Biochemist: The target is a CoA transferase from Actinomycetes, possibly a single domain of it.

Target sequence: MNAVSPQSTAPLHGLTVIDLSLTTPGAYASVFLADAGADVIMIEPPTGNPMRKVTGWPALARGKKSVTLDLRRDTGLARLHDLLRDADVLITTSRPAVLERMGLTPGQLAELNPRLVSASITGWGTT

Starting nanobody: QVQLQESGGGLVQAGGSLRLSCAASGITSDLYLWAWYRQTPGKQRERIAIITSIGIIKYVDSVKGRFTISRDDAKNTMYLQMNSLIPEDTAVYYCNLYVKEGSETSNFWGRGTQVTVSS

Modelled complex:
């Protein structure tokens, strides 16, 4: 007797990731999260993600949704903060000073969404 | 072939502590996700903690503040420190490893280790 079993739920199913990465290491990490079942929302500037011009871009974009926000403007930042209120994970590749200008310091993120976890893929650290 | 070996389960009185370990052999990837799951009879496995190679750590509410997931990359080992245990924590605990090698992903499970918390 052969029973048909449903597929197992992917390990990150039910998690939402906001992907601010504009570098290949960040994009590779976030596509891994998408492959693991997370709902990954890539944030692009109005001019588009600069990595769209690299060979292999489709593999770095696989499984992601895209939202265009101008984070140099208050309206774009407000929209980003709205998305972060409902997210589980934030992926960043920006330096700490840039994150501070965006309202994304560890303290600000904790006030915005205490359950949000951020990962910085920069190699410079957060101190 | 990656193989996972859990250890550290057992019987403990309520309020006590246990440390679970999950050792892996054969991983060479920079991108991985470790998880602890637990299962009580008649229920589905519940994901209770995750730790990723990129620094993401998350817990379910029922264990937050009492359990700590960690890893030692040199030993390819994940840990779960379980403090302030209550009878409701009684379950089979499974480790899980999800690994990306190039474009391929693989999902591995341990056999499980019993944790029993007596009142």
């Amino acid at each position: 007797m052969n029973a048909v079993s449903p597929q197992s739920t992917a390990p990150l199913h039910g998690l939402t990731v906001i992907d601010l990465s504009l570098t290949t290491p960040g994009a590779y990490a976030s596509v891994f999260l998408a492959d693991a079942g997370a709902d990954v929302i890539m944030i692009e500037p109005p001019t588009g993600n600069p990595m769209r011009k690299v060979t292999g871009w489709p593999a770095l974009a696989r499984g992601k949704k895209s939202v265009t926000l101008d984070l140099r403007r208050d309206t774009g930042l407000a929209r980003l903060h709205d998305l972060l209120r409902d997210a589980d994970v934030l992926i960043t590749t920006s330096r700490p000073a840039v994150l501070e200008r965006m309202g994304l310091t560890p303290g600000q993120l904790a006030e915005l969404n205490p359950r949000l976890v951020s990962a910085s893929i920069t190699g410079w650290g957060t101190t | 072939q990656v193989q996972l070996q859990e250890s550290g389960g057992g019987l403990v009185q309520a309020g006590g502590s246990l440390r679970l370990s999950c050792a892996a052999s054969g991983i060479t990837s920079d991108l991985y996700l470790w998880a602890w799951y637990r299962q009580t009879p008649g229920k589905q496995r519940e994901r209770i903690a995750i730790i990723t190679s990129i620094g993401i750590i998350k817990y379910v509410d029922s264990v937050k503040g009492r359990f700590t997931i960690s890893r030692d990359d040199a030993k390819n080992t994940m840990y779960l420190q379980m403090n302030s245990l209550i009878p409701e924590d009684t379950a089979v605990y499974y480790c899980n490893l999800y690994v990306k090698e190039g474009s391929e992903t693989s999902n591995f499970w341990g056999r499980g280790t019993q944790v029993t918390v007596s009142s």

What does the site look like?

Structural biologist: It is largely hydrophobic, spanning the target's loop residues Pro11 and Leu12, a helix bearing Tyr28, Phe32 and Leu33, and strand residues including Val89, Val117 and Ile121. The target's Asp35 and Arg62 add charges. All structures and binding effects here are computed, with no experimental test.

Biochemist: The first candidate mutates binder Thr52 to Ile in CDR2. What happens?

Structural biologist: Predicted affinity is higher. Threonine has no stable partner, whereas isoleucine rests against target Leu12 and Leu33, probably suiting those leucines better than a hydroxyl does. This becomes the parent, the design that subsequent mutations build on.

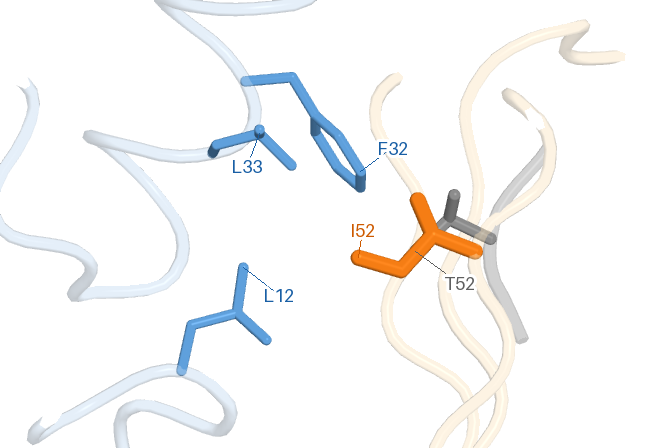
Binder Thr52 to Ile, with the old side chain gray, the new one orange, and target Leu12, Phe32 and Leu33 blue. Each close-up shows one of several predicted models, with close polar atoms joined by dashes; the text counts only contacts that most of the models share.

Biochemist: What about Leu31 to Met, in CDR1?

Structural biologist: Predicted affinity is essentially unchanged. Both side chains lie against target Tyr28 and Phe32, so flexible methionine seems to cover these rings comparably. Leucine stays.

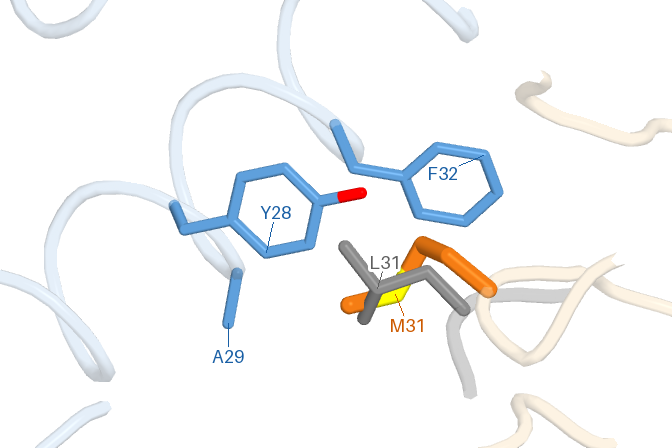
Binder Leu31 to Met, beside target Tyr28, Ala29 and Phe32.

Biochemist: And Thr105 to Asn, in CDR3?

Structural biologist: The modelled interface improves. Threonine only grazes target Asp35, while asparagine hydrogen-bonds to it and meets target Phe32. That apparently outweighs losing the salt bridge from binder Lys100 to the same aspartate. Asn105 is carried forward.

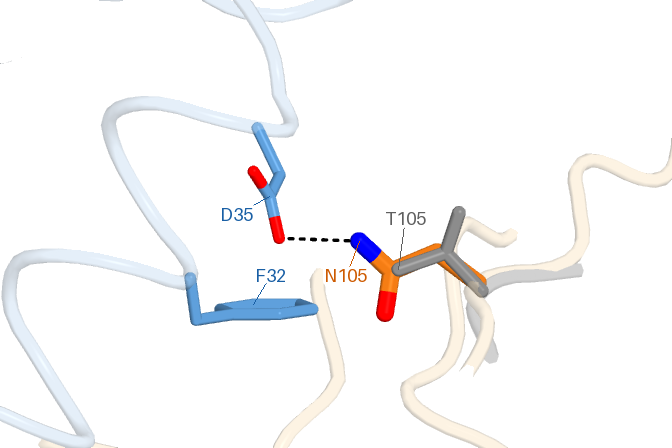
Binder Thr105 to Asn, with target Phe32 and Asp35.

Biochemist: How do Tyr32 to Gln and Leu33 to Met fare together in CDR1?

Structural biologist: The candidate is far inferior by the score and is dropped. Binder position 32 still skims target Phe32, and methionine keeps leucine's contacts with target Pro11, Leu12 and Phe32. The contacts don't explain the loss, and neither mutation is isolated.

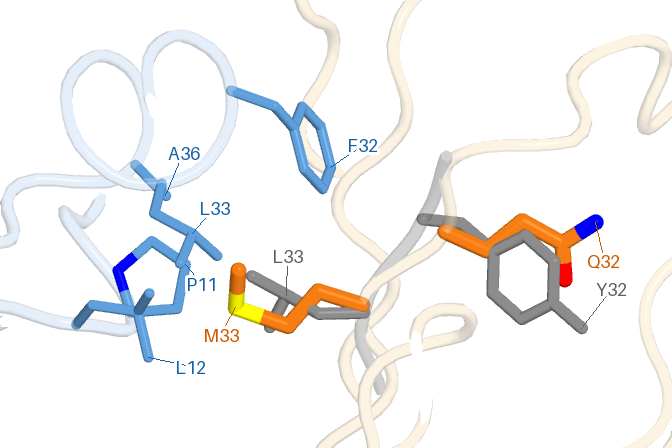
Binder Leu33 to Met and Tyr32 to Gln, near target Pro11, Leu12, Phe32, Leu33 and Ala36.

Biochemist: What follows from Thr28 to Asp in CDR1 with Lys100 to Arg in CDR3?

Structural biologist: Predicted binding is about the same, so the parent stands. Binder position 28 has no persistent contact either way. Arginine hydrogen-bonds to target Tyr28 and forms a salt bridge with Asp35, but remains near the target's positive Arg62. Meanwhile binder Lys58 loses its salt bridge to target Asp88, and binder Asn105 leaves target Phe32, perhaps cancelling the gains.

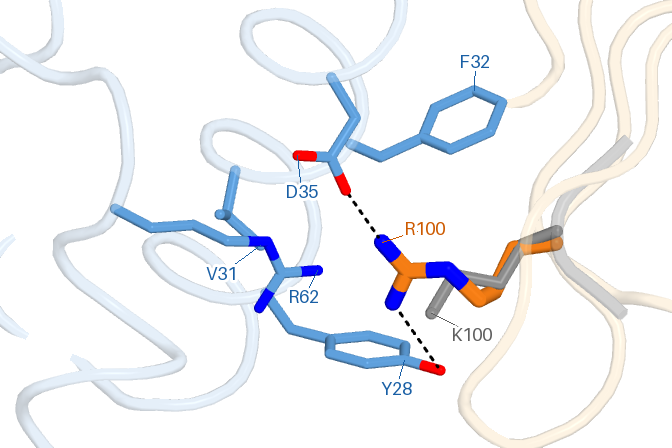
Binder Lys100 to Arg, among target Tyr28, Val31, Phe32, Asp35 and Arg62.

Biochemist: And binder Tyr32 to Asn alone?

Structural biologist: It is level with the parent by the score and isn't kept. Either residue merely brushes target Phe32, so the tyrosine ring appears dispensable. That casts suspicion on binder Met33 in the earlier pair, without proving it responsible.

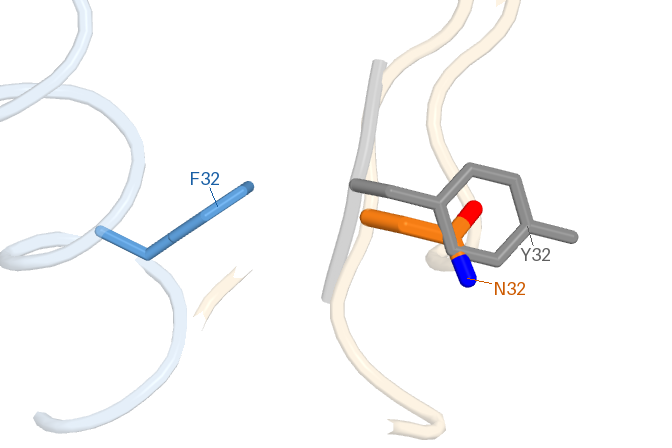
Binder Tyr32 to Asn, next to target Phe32.

Biochemist: What does Ile56 to Val do in CDR2?

Structural biologist: The modelled interface holds steady. Valine loses target Ala119 but retains Val89 and Val117, apparently enough hydrophobic contact with the strands. Binder Lys58 also comes near the like-charged target Arg115. Isoleucine remains.

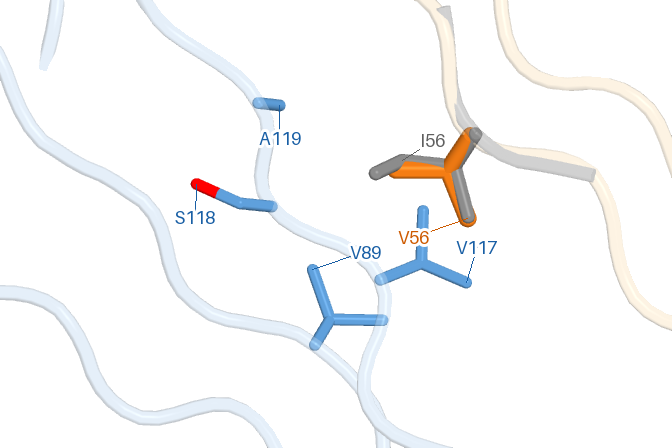
Binder Ile56 to Val, with target Val89, Val117, Ser118 and Ala119.

Biochemist: Suppose Tyr32 to Pro in CDR1 accompanies Asn105 to Leu in CDR3?

Structural biologist: That candidate is predicted to bind much more weakly and is discarded. Leucine touches target Phe32 and Asp35, but its side chain cannot hydrogen-bond to the carboxylate. Proline loses the faint contact with target Phe32 and might distort CDR1. Either or both could be responsible.

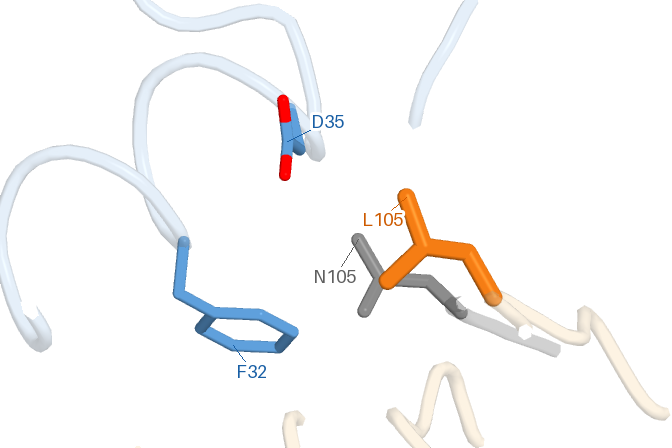
Binder Asn105 to Leu, beside target Phe32 and Asp35.

Biochemist: How about Ile54 to Ser, in CDR2?

Structural biologist: Predicted affinity is far lower. Isoleucine nestles among target Ala29, Ala119 and Ile121. With serine, the binder shifts and this position meets target Trp124 instead. A small polar side chain probably cannot fill that hydrophobic patch, and the parent keeps Ile54.

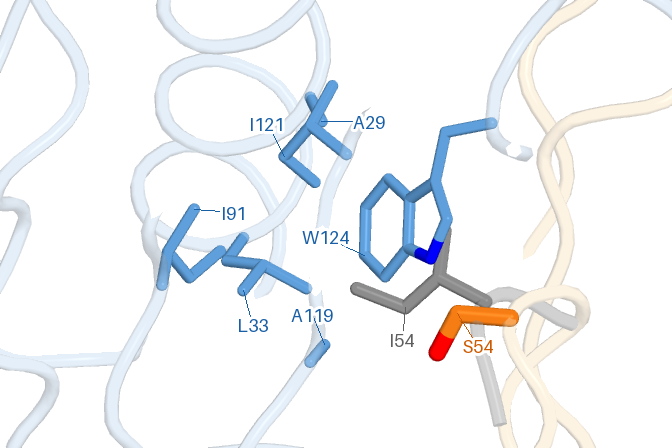
Binder Ile54 to Ser, with target Ala29, Leu33, Ile91, Ala119, Ile121 and Trp124.

Biochemist: What comes of Lys58 to Leu in CDR2 plus Tyr98 to Leu in CDR3?

Structural biologist: This candidate is predicted to bind more tightly and becomes the parent. Position 58 trades a salt bridge with target Asp88 and hydrogen bonds to the backbone of Asp88 and Arg115 for packing against Val117. Position 98 keeps target Phe32 and Ala36, giving up Pro11 and a hydrogen bond to the Asp35 backbone.

The binder also resettles, with its framework Tyr37 touching target Thr9 and hydrogen-bonding to that backbone, and its Ile50 reaching target Pro11. The new fit may repay the lost polar bonds, though neither mutation can be credited alone.

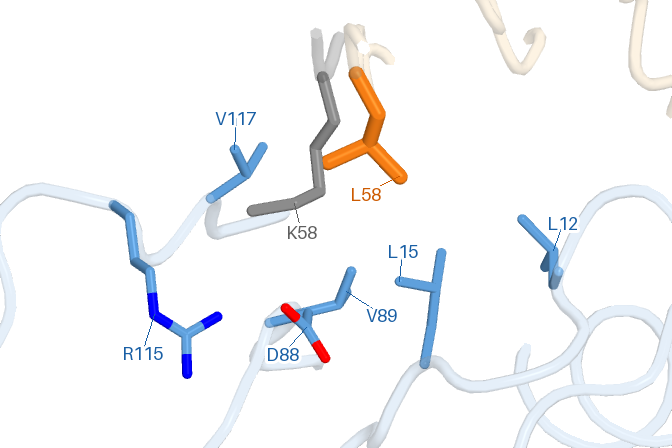
Binder Lys58 to Leu, among target Leu12, Leu15, Asp88, Val89, Arg115 and Val117.

Biochemist: On that parent, what does Leu31 to Asn do in CDR1?

Structural biologist: The modelled interface deteriorates sharply, so leucine stays. It covers target Tyr28 and Phe32, whereas asparagine scarcely reaches Phe32, and an amide probably suits those rings poorly. The new contacts of binder Tyr37 and Ile50 also vanish, although binder Ile54 and Leu58 gain some packing.

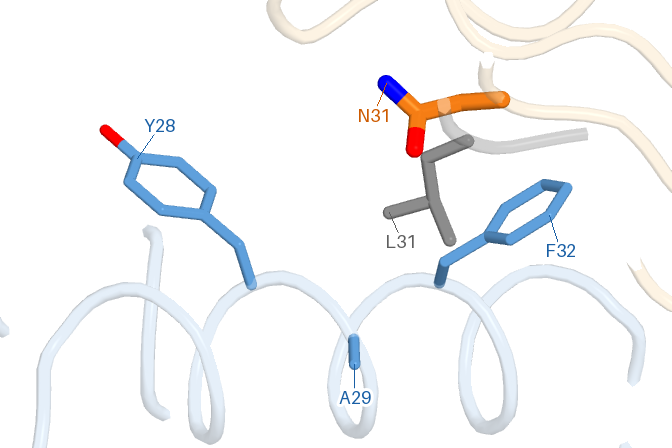
Binder Leu31 to Asn, near target Tyr28, Ala29 and Phe32.

Biochemist: And Leu58 to Ile, in CDR2?

Structural biologist: Predicted affinity hardly moves. The side chain exchanges target Val117 for Leu15, plausibly an equivalent hydrophobic partner, while binder Arg47 loses its hydrogen bond to the backbone of target His13. The parent is retained.

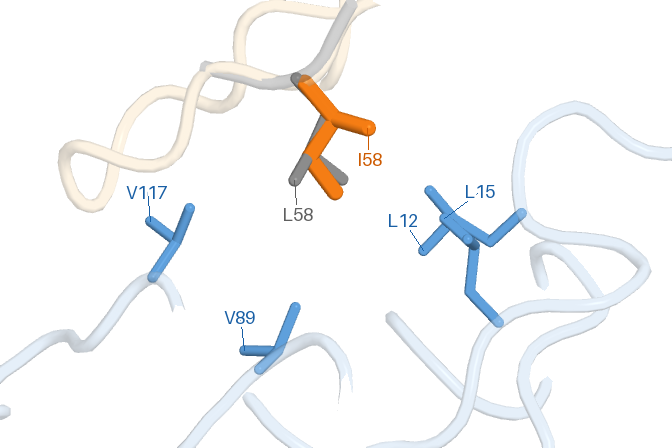
Binder Leu58 to Ile, with target Leu12, Leu15, Val89 and Val117.

Biochemist: What about Leu31 to Ile in CDR1 with Leu98 to Phe in CDR3?

Structural biologist: The pair is inferior by the score and is set aside. Phenylalanine adds contacts with target Pro11 and Asp35, but Ile31 holds only target Phe32. Both it and binder Lys100 lose target Tyr28, and binder Tyr37 and Ile50 lose packing on the target's loop. Those losses may outweigh the additions.

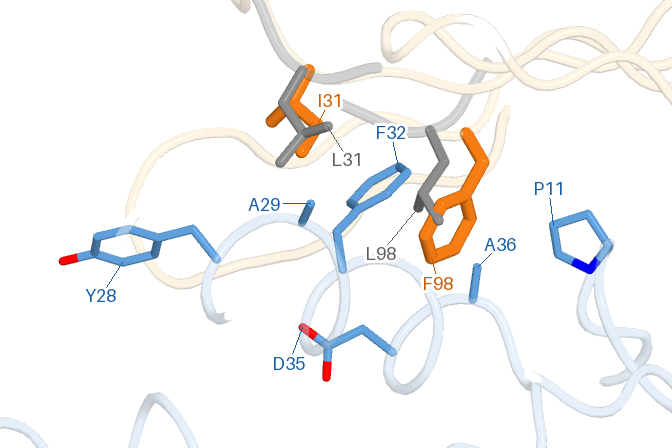
Binder Leu98 to Phe and Leu31 to Ile, with target Pro11, Tyr28, Ala29, Phe32, Asp35 and Ala36.

Biochemist: And Leu31 to Ile by itself?

Structural biologist: Predicted affinity is much lower, so the parent stands. The binder shifts, and position 31 loses its hold on target Tyr28 and Phe32. Binder Leu33 leaves target Phe32 and binder Tyr37 leaves target Thr9, despite new packing elsewhere. Since methionine is tolerated in an earlier parent, isoleucine's branching near the backbone may be the difficulty. By comparison, Phe98 seems to soften this loss in the preceding candidate.

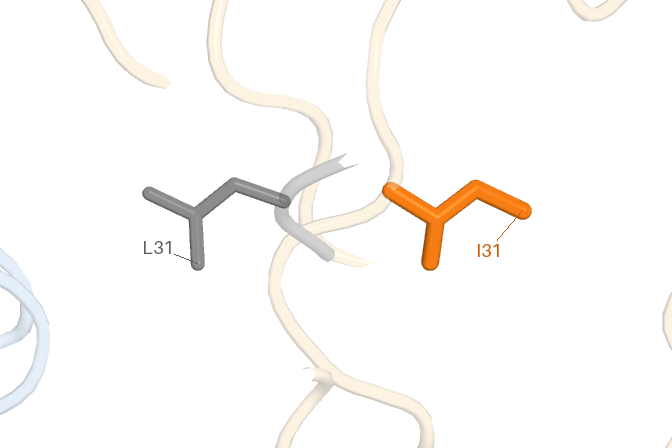
Binder Leu31 to Ile, with the old binder overlaid on the new pose and no target residue near enough to draw.

Biochemist: How does Tyr32 to Arg in CDR1 fare with Asn105 to Thr in CDR3?

Structural biologist: The candidate is comparable by the score, and neither mutation is kept. Arginine only skims target Phe32. Threonine now matches asparagine, touching target Phe32 and hydrogen-bonding to Asp35, which suggests that this interaction matters more than which residue supplies it. Binder Ile54 also gains target Ala29, and binder Leu98 gains target Pro11.

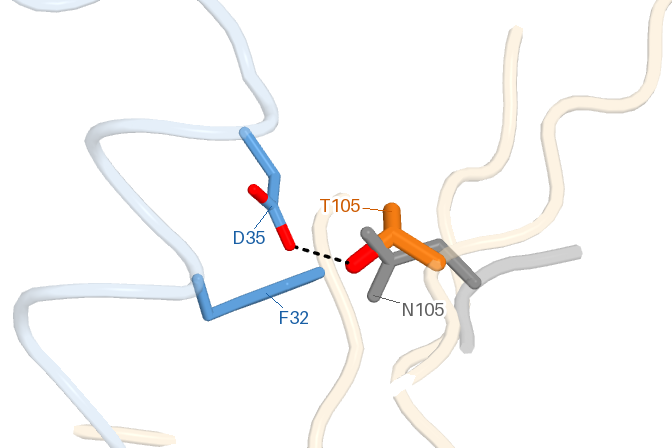
Binder Asn105 to Thr, beside target Phe32 and Asp35.

Biochemist: Which design is best overall?

Structural biologist: The one carrying Thr52 to Ile, Lys58 to Leu, Tyr98 to Leu and Thr105 to Asn. Its predicted affinity is far higher than the starting nanobody's, and its interface is modelled with confidence.

Final sequence: QVQLQESGGGLVQAGGSLRLSCAASGITSDLYLWAWYRQTPGKQRERIAIIISIGIILYVDSVKGRFTISRDDAKNTMYLQMNSLIPEDTAVYYCNLLVKEGSENSNFWGRGTQVTVSS

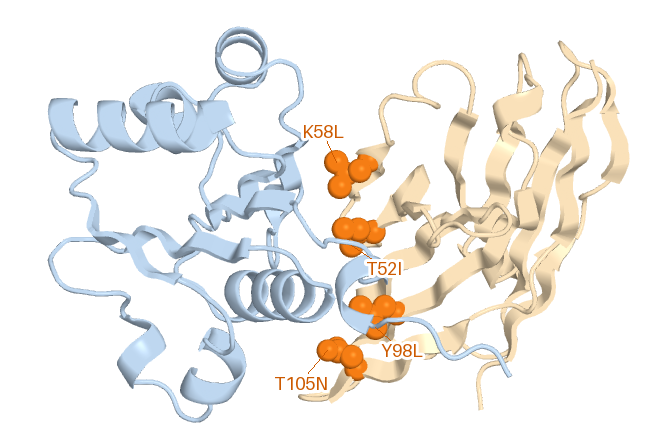
The whole final complex, with the target pale blue, the binder pale orange and the side chains that differ from the start as orange spheres.

Biochemist: So what does this target want from a binder?

Structural biologist: The predictions favor broad aliphatic packing. That means binder Leu31 or methionine against target Tyr28 and Phe32, binder Leu33 and Ile52 around target Leu12, and binder Ile54 and Ile56 on the strands, with valine tolerated at 56. Leucines at binder positions 58 and 98 are favored as a pair, and isoleucine also serves at 58. Around this core, position 105 suits a hydrogen-bond donor for target Asp35, while framework Tyr37 and Arg47 bond to the backbone of the target's loop.

They disfavor asparagine or isoleucine at binder position 31 and serine at 54. Position 32 appears permissive, but the binder pairs Gln32 with Met33 and Pro32 with Leu105 are best avoided.